# Substitutions in a nanobody directed at holo-[acyl-carrier-protein] synthase

The target is holo-[acyl-carrier-protein] synthase from Fibrobacterota.

Target sequence: MIKGIGTDVVEIQRIEKMISNYGDLFLKKVFTEQEMAFCNRMAFPAPHFAGRWAAKEAFYKALPVSCQQHSFWKSIEIIPGEDGRKPVVRIIDEKLKEVLKGESVSSVHVSISHERSICTAVVIIE

Starting nanobody, numbered sequentially along the chain: QVQLQESGGGLVQAGGSLRLSCAVSGSTSGIVMTGWYRQAPGKQREFVASITSRGSTFYRDSVKGRFTISRDNAKNTVYLQMNSLKPEDTAVYYCNAFARSESGLVPYVDYWGQGTQVTVSS

Modelled complex:
């Protein structure tokens, strides 16, 4: 049974401006060191940061309300899937894991897509 | 279930080298990513290096160029070659596998080894 669905759309330029204005202050607040390593391996990192931003926003929106207070930017990590096509949500925060288990969450699905100027993400929590 | 056993830790002088090994056993076909994390006393556990099932590698900035993660699929073993060691590399090093859950409560979970101590003396 689906417990929540969340979506988010973000302009890549917004993320580019945040990086230009704040640099590592912005990146380290939102992304784990491993996520920064994933994105910075790419020829154009900004779309990949933007996609993960959208995914984290979508995840928050998909959460049961009781779980939302335990979810922060680095509470999850977006892992490249096999073949680089199906990203996976890794739950980092132990308290968030506990409350998700208490809500009988069995799976978290994420899909990220981007076009030239925008990124979208969808998260489904079952 | 995935079981992880680290080995290869020890005491080494600054500038020296160590190679850590992580033997991976159990239900290994569901592993998405294997890696190394470390924790110094009084500090939070931090990411060191990771390797995907397809062989892509990723590193914490402070170890990039000094550490190399690799995998031997025939032995189901992941290695962390640590060169040019510094006192700030002193920590307990944990092997981690992020893998499909067999328990069915959530689709993916982390498995952790018991850790191996690395001490770098000046």
């Amino acid at each position: 049974m689906i417990k929540g669905i969340g979506t988010d759309v973000v302009e890549i330029q917004r993320i580019e401006k945040m990086i230009s204005n704040y640099g590592d202050l912005f990146l380290k607040k939102v992304f784990t060191e491993q996520e920064m390593a994933f994105c910075n391996r790419m020829a154009f990192p900004a779309p990949h940061f933007a996609g993960r931003w959208a995914a984290k926003e979508a995840f928050y929106k998909a959460l049961p309300v009781s779980c939302q207070q335990h979810s922060f930017w680095k509470s999850i990590e977006i892992i490249p899937g096999e073949d680089g096509r199906k990203p996976v949500v890794r739950i980092i925060d132990e308290k968030l894991k506990e409350v998700l288990k208490g809500e009988s969450v069995s799976s978290v699905h994420v899909s990220i897509s981007h076009e030239r100027s925008i990124c979208t993400a969808v998260v489904i929590i079952e | 279930q995935v079981q992880l056993q680290e080995s290869g830790g020890g005491l080494v002088q600054a500038g020296g080298s160590l190679r850590l090994s992580c033997a991976v056993s159990g239900s290994t076909s569901g592993i998405v990513m294997t890696g190394w994390y470390r924790q110094a006393p009084g500090k939070q556990r931090e990411f060191v290096a990771s390797i995907t099932s397809r062989g892509s590698t990723f590193y914490r900035d402070s170890v990039k160029g000094r550490f190399t993660i690799s995998r031997d699929n025939a032995k189901n073993t992941v290695y962390l070659q640590m060169n040019s060691l510094k006192p700030e590399d002193t920590a307990v090093y944990y092997c981690n596998a992020f893998a499909r859950s067999e328990s069915g409560l959530v689709p993916y979970v982390d498995y952790w080894g018991q850790g191996t101590q690395v001490t770098v003396s000046s």

All structures and binding outcomes described here are computational predictions, and none has been measured.

## Round 1: G104D + Y108D

The starting nanobody is the first reference. In its CDR3, G104 grazes target S106 and Y108 packs against target V88. With aspartate at both positions, predicted affinity decreases sharply. No reliable binding mode emerges. A carboxylate is a poor partner for valine, although the two substitutions cannot be separated here.

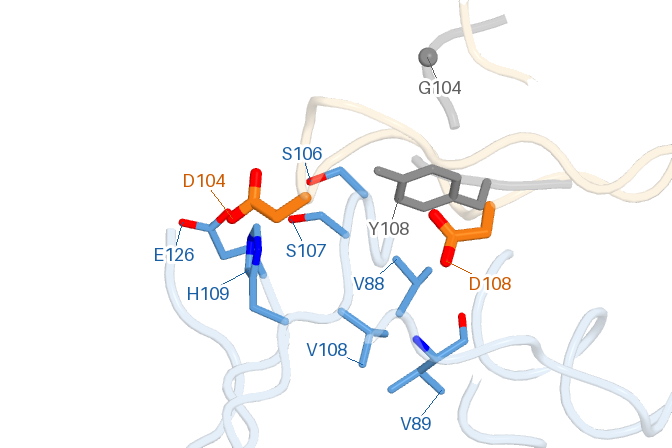
G104D + Y108D overlaid on the reference pose near target V88 and S106, with old side chains gray, new ones orange and target residues blue. Throughout, dashed lines are the polar contacts of just the one model drawn; some don't hold up in repeat predictions, and the text doesn't count them.

## Round 2: D110L

D110 in CDR3 forms a salt bridge with target R90. Leucine here is predicted to be strongly deleterious, and the nanobody can no longer be placed with confidence. Leucine is similar in size but uncharged, so the lost pairing with arginine is the likely cause.

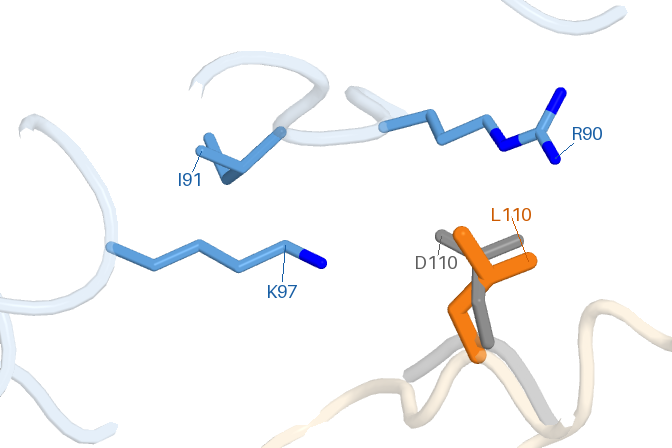
D110L overlaid on the reference pose, with target R90, I91 and K97.

## Round 3: M33F + N96Q

M33 in CDR1 rests against target F38 and I79, while N96 in CDR3 hydrogen-bonds to target R90. The predicted effect is neutral, and the reference stands. F33 packs against target Q34, I79 and R90, whereas Q96 only brushes R90. Either both substitutions are tolerated or new packing offsets the lost hydrogen bond.

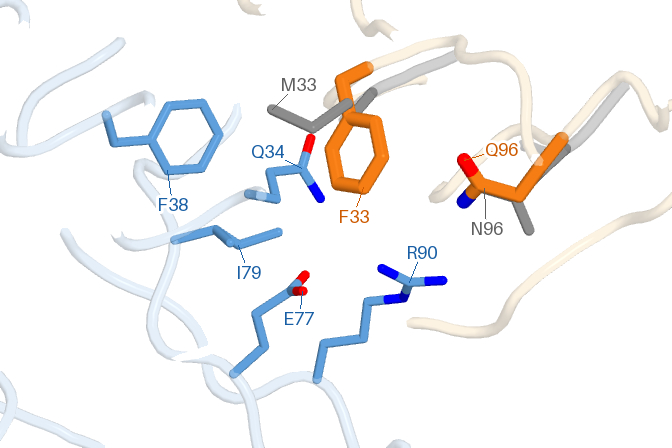
M33F + N96Q, with target Q34, F38, I79 and R90.

## Round 4: F58D + V106G

F58 in CDR2 lies against the target helix at A37, F38 and R41, and V106 in CDR3 lightly touches target S106. This pair is predicted to be highly deleterious. The variant has no dependable pose. Losing the aromatic ring is a plausible cause, though glycine may also loosen CDR3.

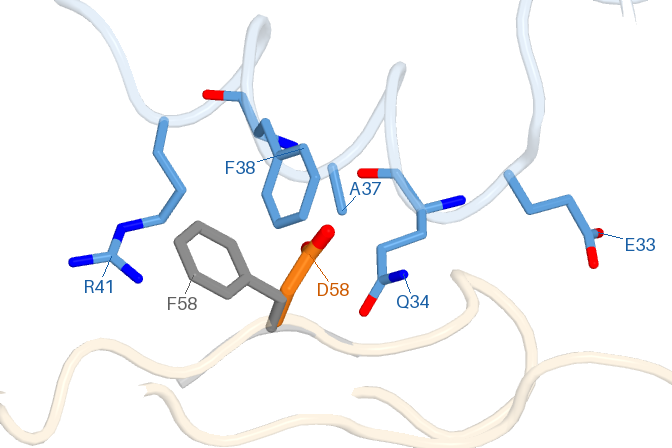
F58D overlaid on the reference pose, with target A37, F38 and R41.

## Round 5: Y108F

This substitution removes the hydroxyl from the CDR3 tyrosine that meets target V88. Predicted affinity is essentially unchanged, so tyrosine stays. F108 makes the same contact, suggesting that the hydroxyl contributes little.

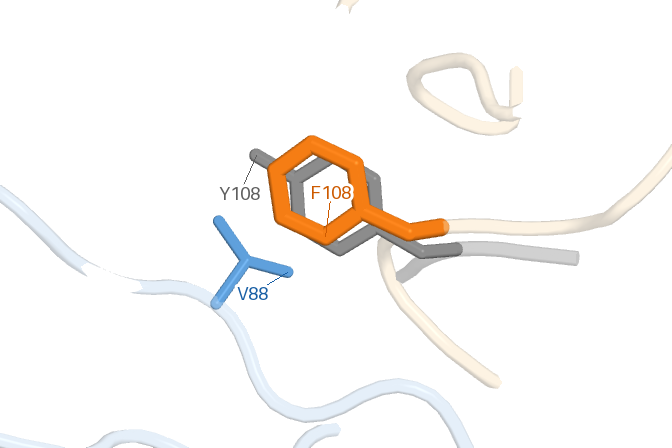
Y108F beside target V88.

## Round 6: Y108W

The same tyrosine, against target V88, now gives way to a larger indole ring. This is predicted to be neutral and is not retained. W108 also packs on V88, so the site appears to accept different aromatic rings without rewarding extra size.

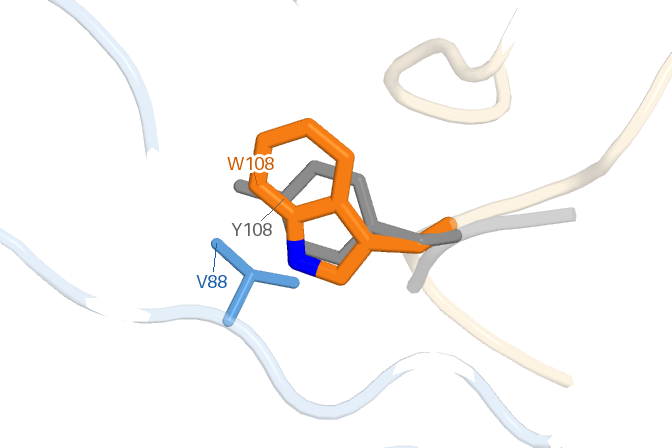
Y108W beside target V88.

## Round 7: V32I + F58Y

V32 in CDR1 makes only glancing contact with target I79 and P80, while F58 covers target A37, F38 and R41. Predicted affinity increases, and the variant becomes the reference. I32 packs against target E82, and Y58 keeps the helix contacts of phenylalanine. The longer isoleucine may fit the target loop better, but neither substitution can be credited alone.

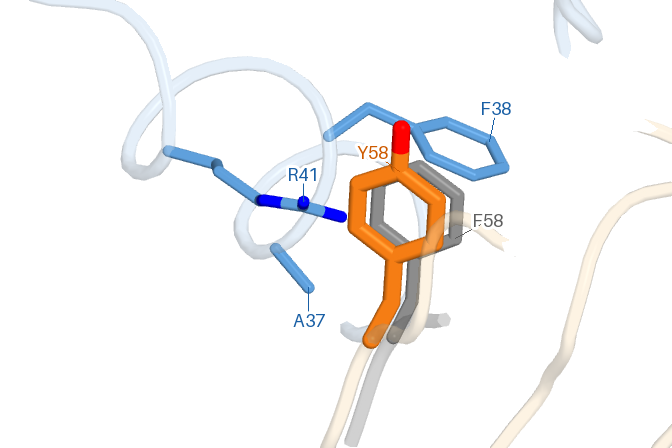
F58Y, with target A37, F38 and R41.

## Round 8: S50D + R100S

In the new reference, S50 in CDR2 hydrogen-bonds to target Q34, and R100 in CDR3 forms a salt bridge with target E82. The predicted effect is strongly negative. The modelled complex has no settled arrangement. Aspartate may put a poorly accommodated charge beside target Q34 and F38, while serine cannot preserve the salt bridge; either could contribute.

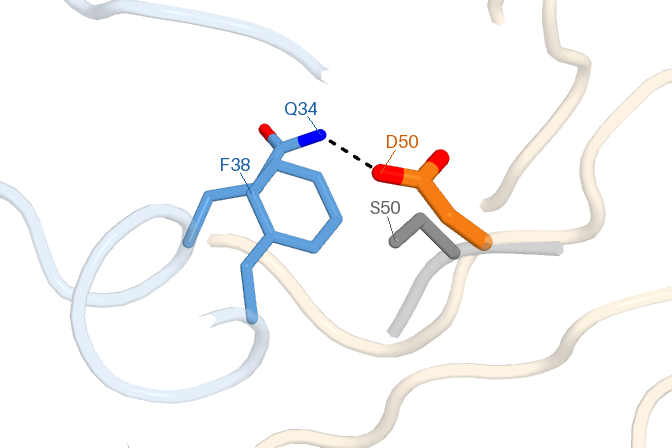
S50D, with target Q34 and F38.

## Round 9: S56H + Y58K

Both positions are in CDR2, where S56 skims target R41 and Y58 packs along target A37, F38 and R41. Predicted affinity decreases greatly. The binding geometry is uncertain. Lysine removes the ring and brings a positive charge near R41, which could explain the loss, although histidine may share responsibility.

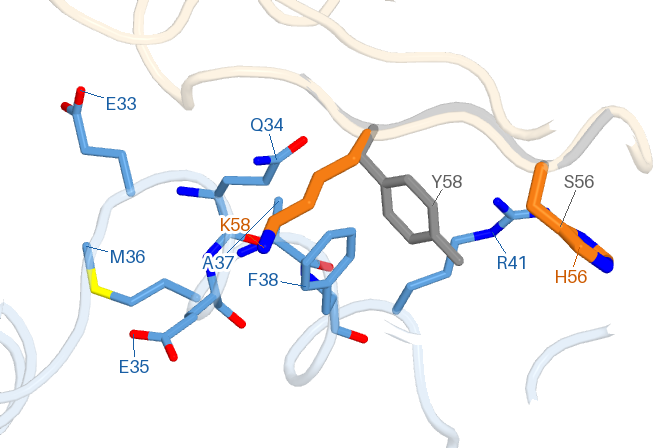
S56H + Y58K overlaid on the reference pose, with target A37, F38 and R41.

## Round 10: N96G + R100Q

These CDR3 substitutions replace N96, hydrogen-bonded to target R90, and R100, paired with target E82. Together they are predicted to be severely deleterious. No convincing pose is found. Glycine has no side chain to offer R90 and may destabilize the base of the loop, while glutamine lacks arginine's charge; their shares are unresolved.

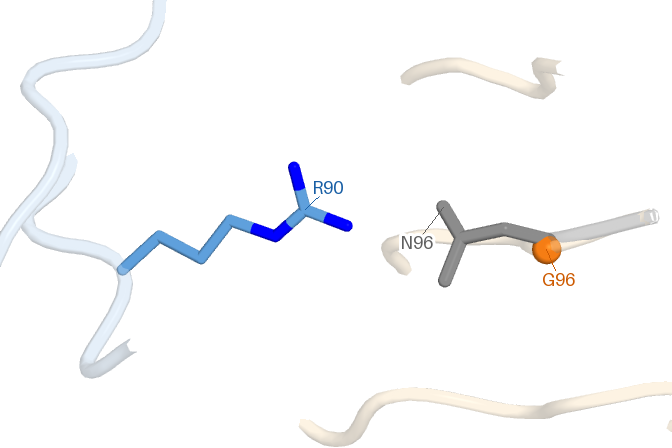
N96G overlaid on the reference pose, with target R90.

## Round 11: S50G

Here S50, the hydrogen-bond partner of target Q34, is changed alone. The predicted effect is large and negative. The nanobody again lacks a well-defined position on the target. Since both glycine and the earlier aspartate accompany large losses, this site probably needs a small, uncharged polar side chain.

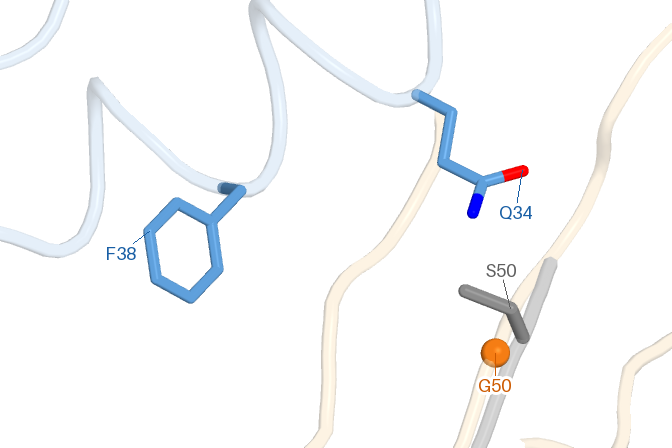
S50G, with target Q34 and F38.

## Round 12: F98W + Y108A

In CDR3, F98 packs against target I79, V88 and R90, and Y108 also covers V88. Predicted affinity decreases steeply. W98 keeps its predecessor's partners and adds target V89, but A108 makes no stable contact. Elsewhere, binder M33 loses target F38, while binder R54, V106 and D110 gain contacts with target E82, S107 and K97, respectively. The lost ring at 108, a shift forced by the bulkier tryptophan, or both may outweigh these gains.

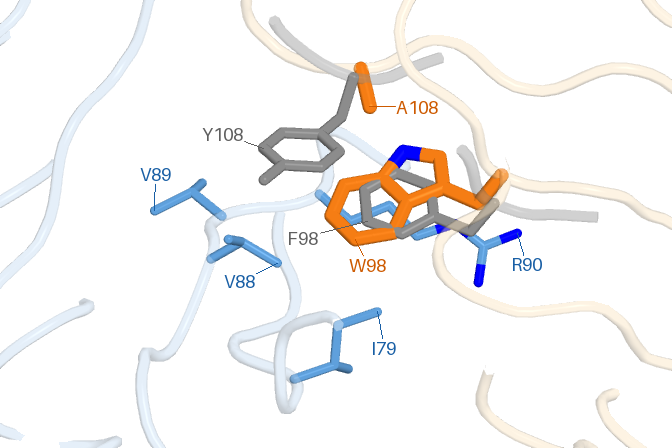
F98W + Y108A, with target I79, V88, V89 and R90.

## Round 13: P107S

P107 in CDR3 packs against target S107, in a strand. Serine is predicted to be beneficial, and this variant, which retains V32I + F58Y, becomes the reference. Binder S107 forms a backbone-to-backbone hydrogen bond with target S106. Proline lacks an amide hydrogen and restricts the main chain, so replacing it probably lets the loop pair with the strand edge.

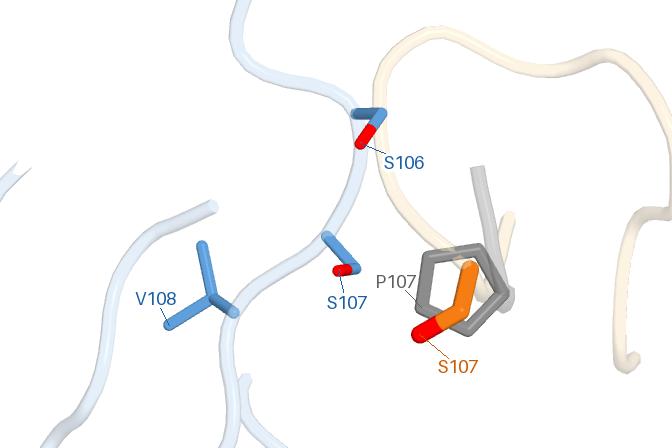
P107S, with target S106, S107 and V108.

## Round 14: Y58D + A99S

Y58 sits on target A37, F38 and R41, whereas A99 in CDR3 has no persistent target contact. The predicted effect is markedly negative. D58 still contacts the same residues and adds a salt bridge with R41, S99 remains unengaged, and binder M33 loses target F38. Charge pairing seems a poor replacement for a broad aromatic surface, though an indirect effect of S99 is possible.

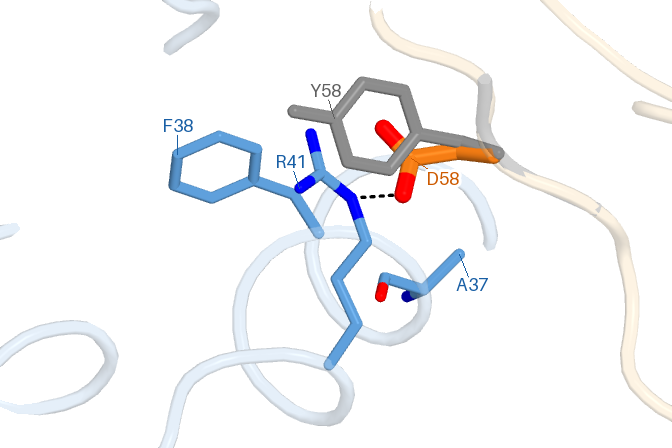
Y58D, with target A37, F38 and R41.

## Round 15: N96K + Y108W

Binder N96 hydrogen-bonds to target R90, and binder Y108 rests on target V88. Predicted affinity decreases by a wide margin. W108 keeps the V88 contact, while K96 presses its positive charge close to R90. Binder S53 gains a hydrogen bond to target E82, and binder D110 gains packing against R90. Because Y108W alone was neutral in the starting nanobody, repulsion between K96 and R90 is the likelier cause.

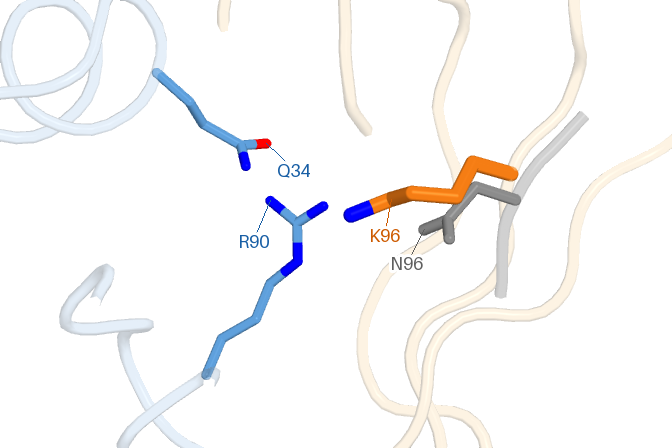
N96K, with target Q34 and R90.

## Round 16: M33L

M33 in CDR1 spans target F38 and I79. Leucine is predicted to be neutral, and methionine is kept. L33 contacts only I79, and packing is also lost between binder R54 and target D83 and between binder L105 and target K101. The contacts do not explain why these losses cost so little.

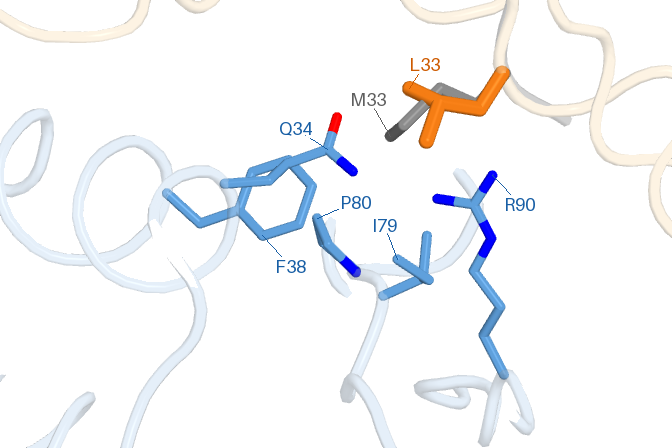
M33L, with target F38, I79 and R90.

## Round 17: R100N + G104D

In the current reference, binder R100 only grazes target E82, as binder G104 does target S106. The predicted effect is neutral, leaving the reference in place. N100 has no lasting contact, D104 remains marginal, and binder T52 and R54 gain contacts with E82, which may compensate. This tolerance points toward Y108D as the cause in round 1, and toward positions 50 and 96 in rounds 8 and 10, although the backgrounds and the replacements for R100 differ.

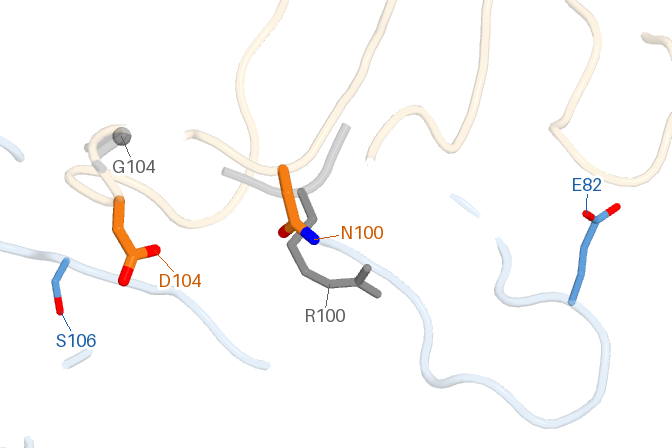
R100N + G104D, with target E82 and S106.

## The resulting design

The best design is the round 13 variant, carrying V32I + F58Y + P107S. Its interface is modelled with confidence, and its predicted affinity is far above that of the starting nanobody.

Final sequence: QVQLQESGGGLVQAGGSLRLSCAVSGSTSGIIMTGWYRQAPGKQREFVASITSRGSTYYRDSVKGRFTISRDNAKNTVYLQMNSLKPEDTAVYYCNAFARSESGLVSYVDYWGQGTQVTVSS

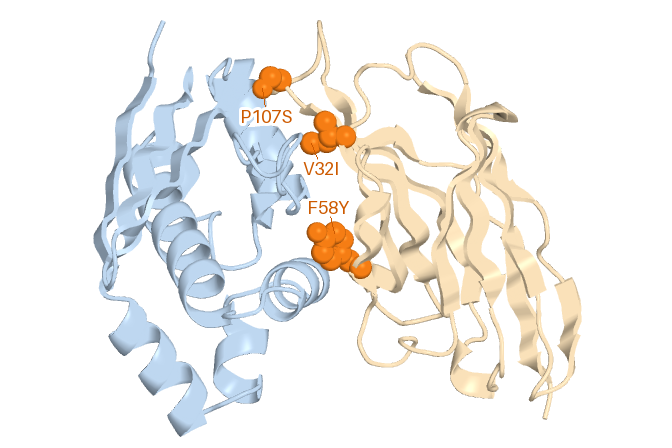
The whole final complex, with the target pale blue, the binder pale orange and side chains that differ from the start as orange spheres.

## What the target favors

On the target helix, the predictions favor an aromatic residue at binder position 58 against A37, F38 and R41, and serine at 50 for Q34. Around target R90, they favor aspartate at 110 and an uncharged amide at 96. Target I79 and V88 suit nonpolar cover: methionine or another sizeable hydrophobic residue at 33, phenylalanine at 98, and an aromatic ring at 108. Serine at binder 107 is preferred to proline, apparently for backbone pairing with target S106, and isoleucine at 32 is favored in combination with Y58.

Binder Y37, F47, R54, T57, R60 and L105 also contact the target in the final model, but were never varied. Positions 100 and 104 appear more permissive.

The predictions argue against removing the serine at 50 or the charge at 110, placing a positive charge beside target R90, and exchanging the rings at 58 or 108 for small or charged side chains, even when a new salt bridge forms.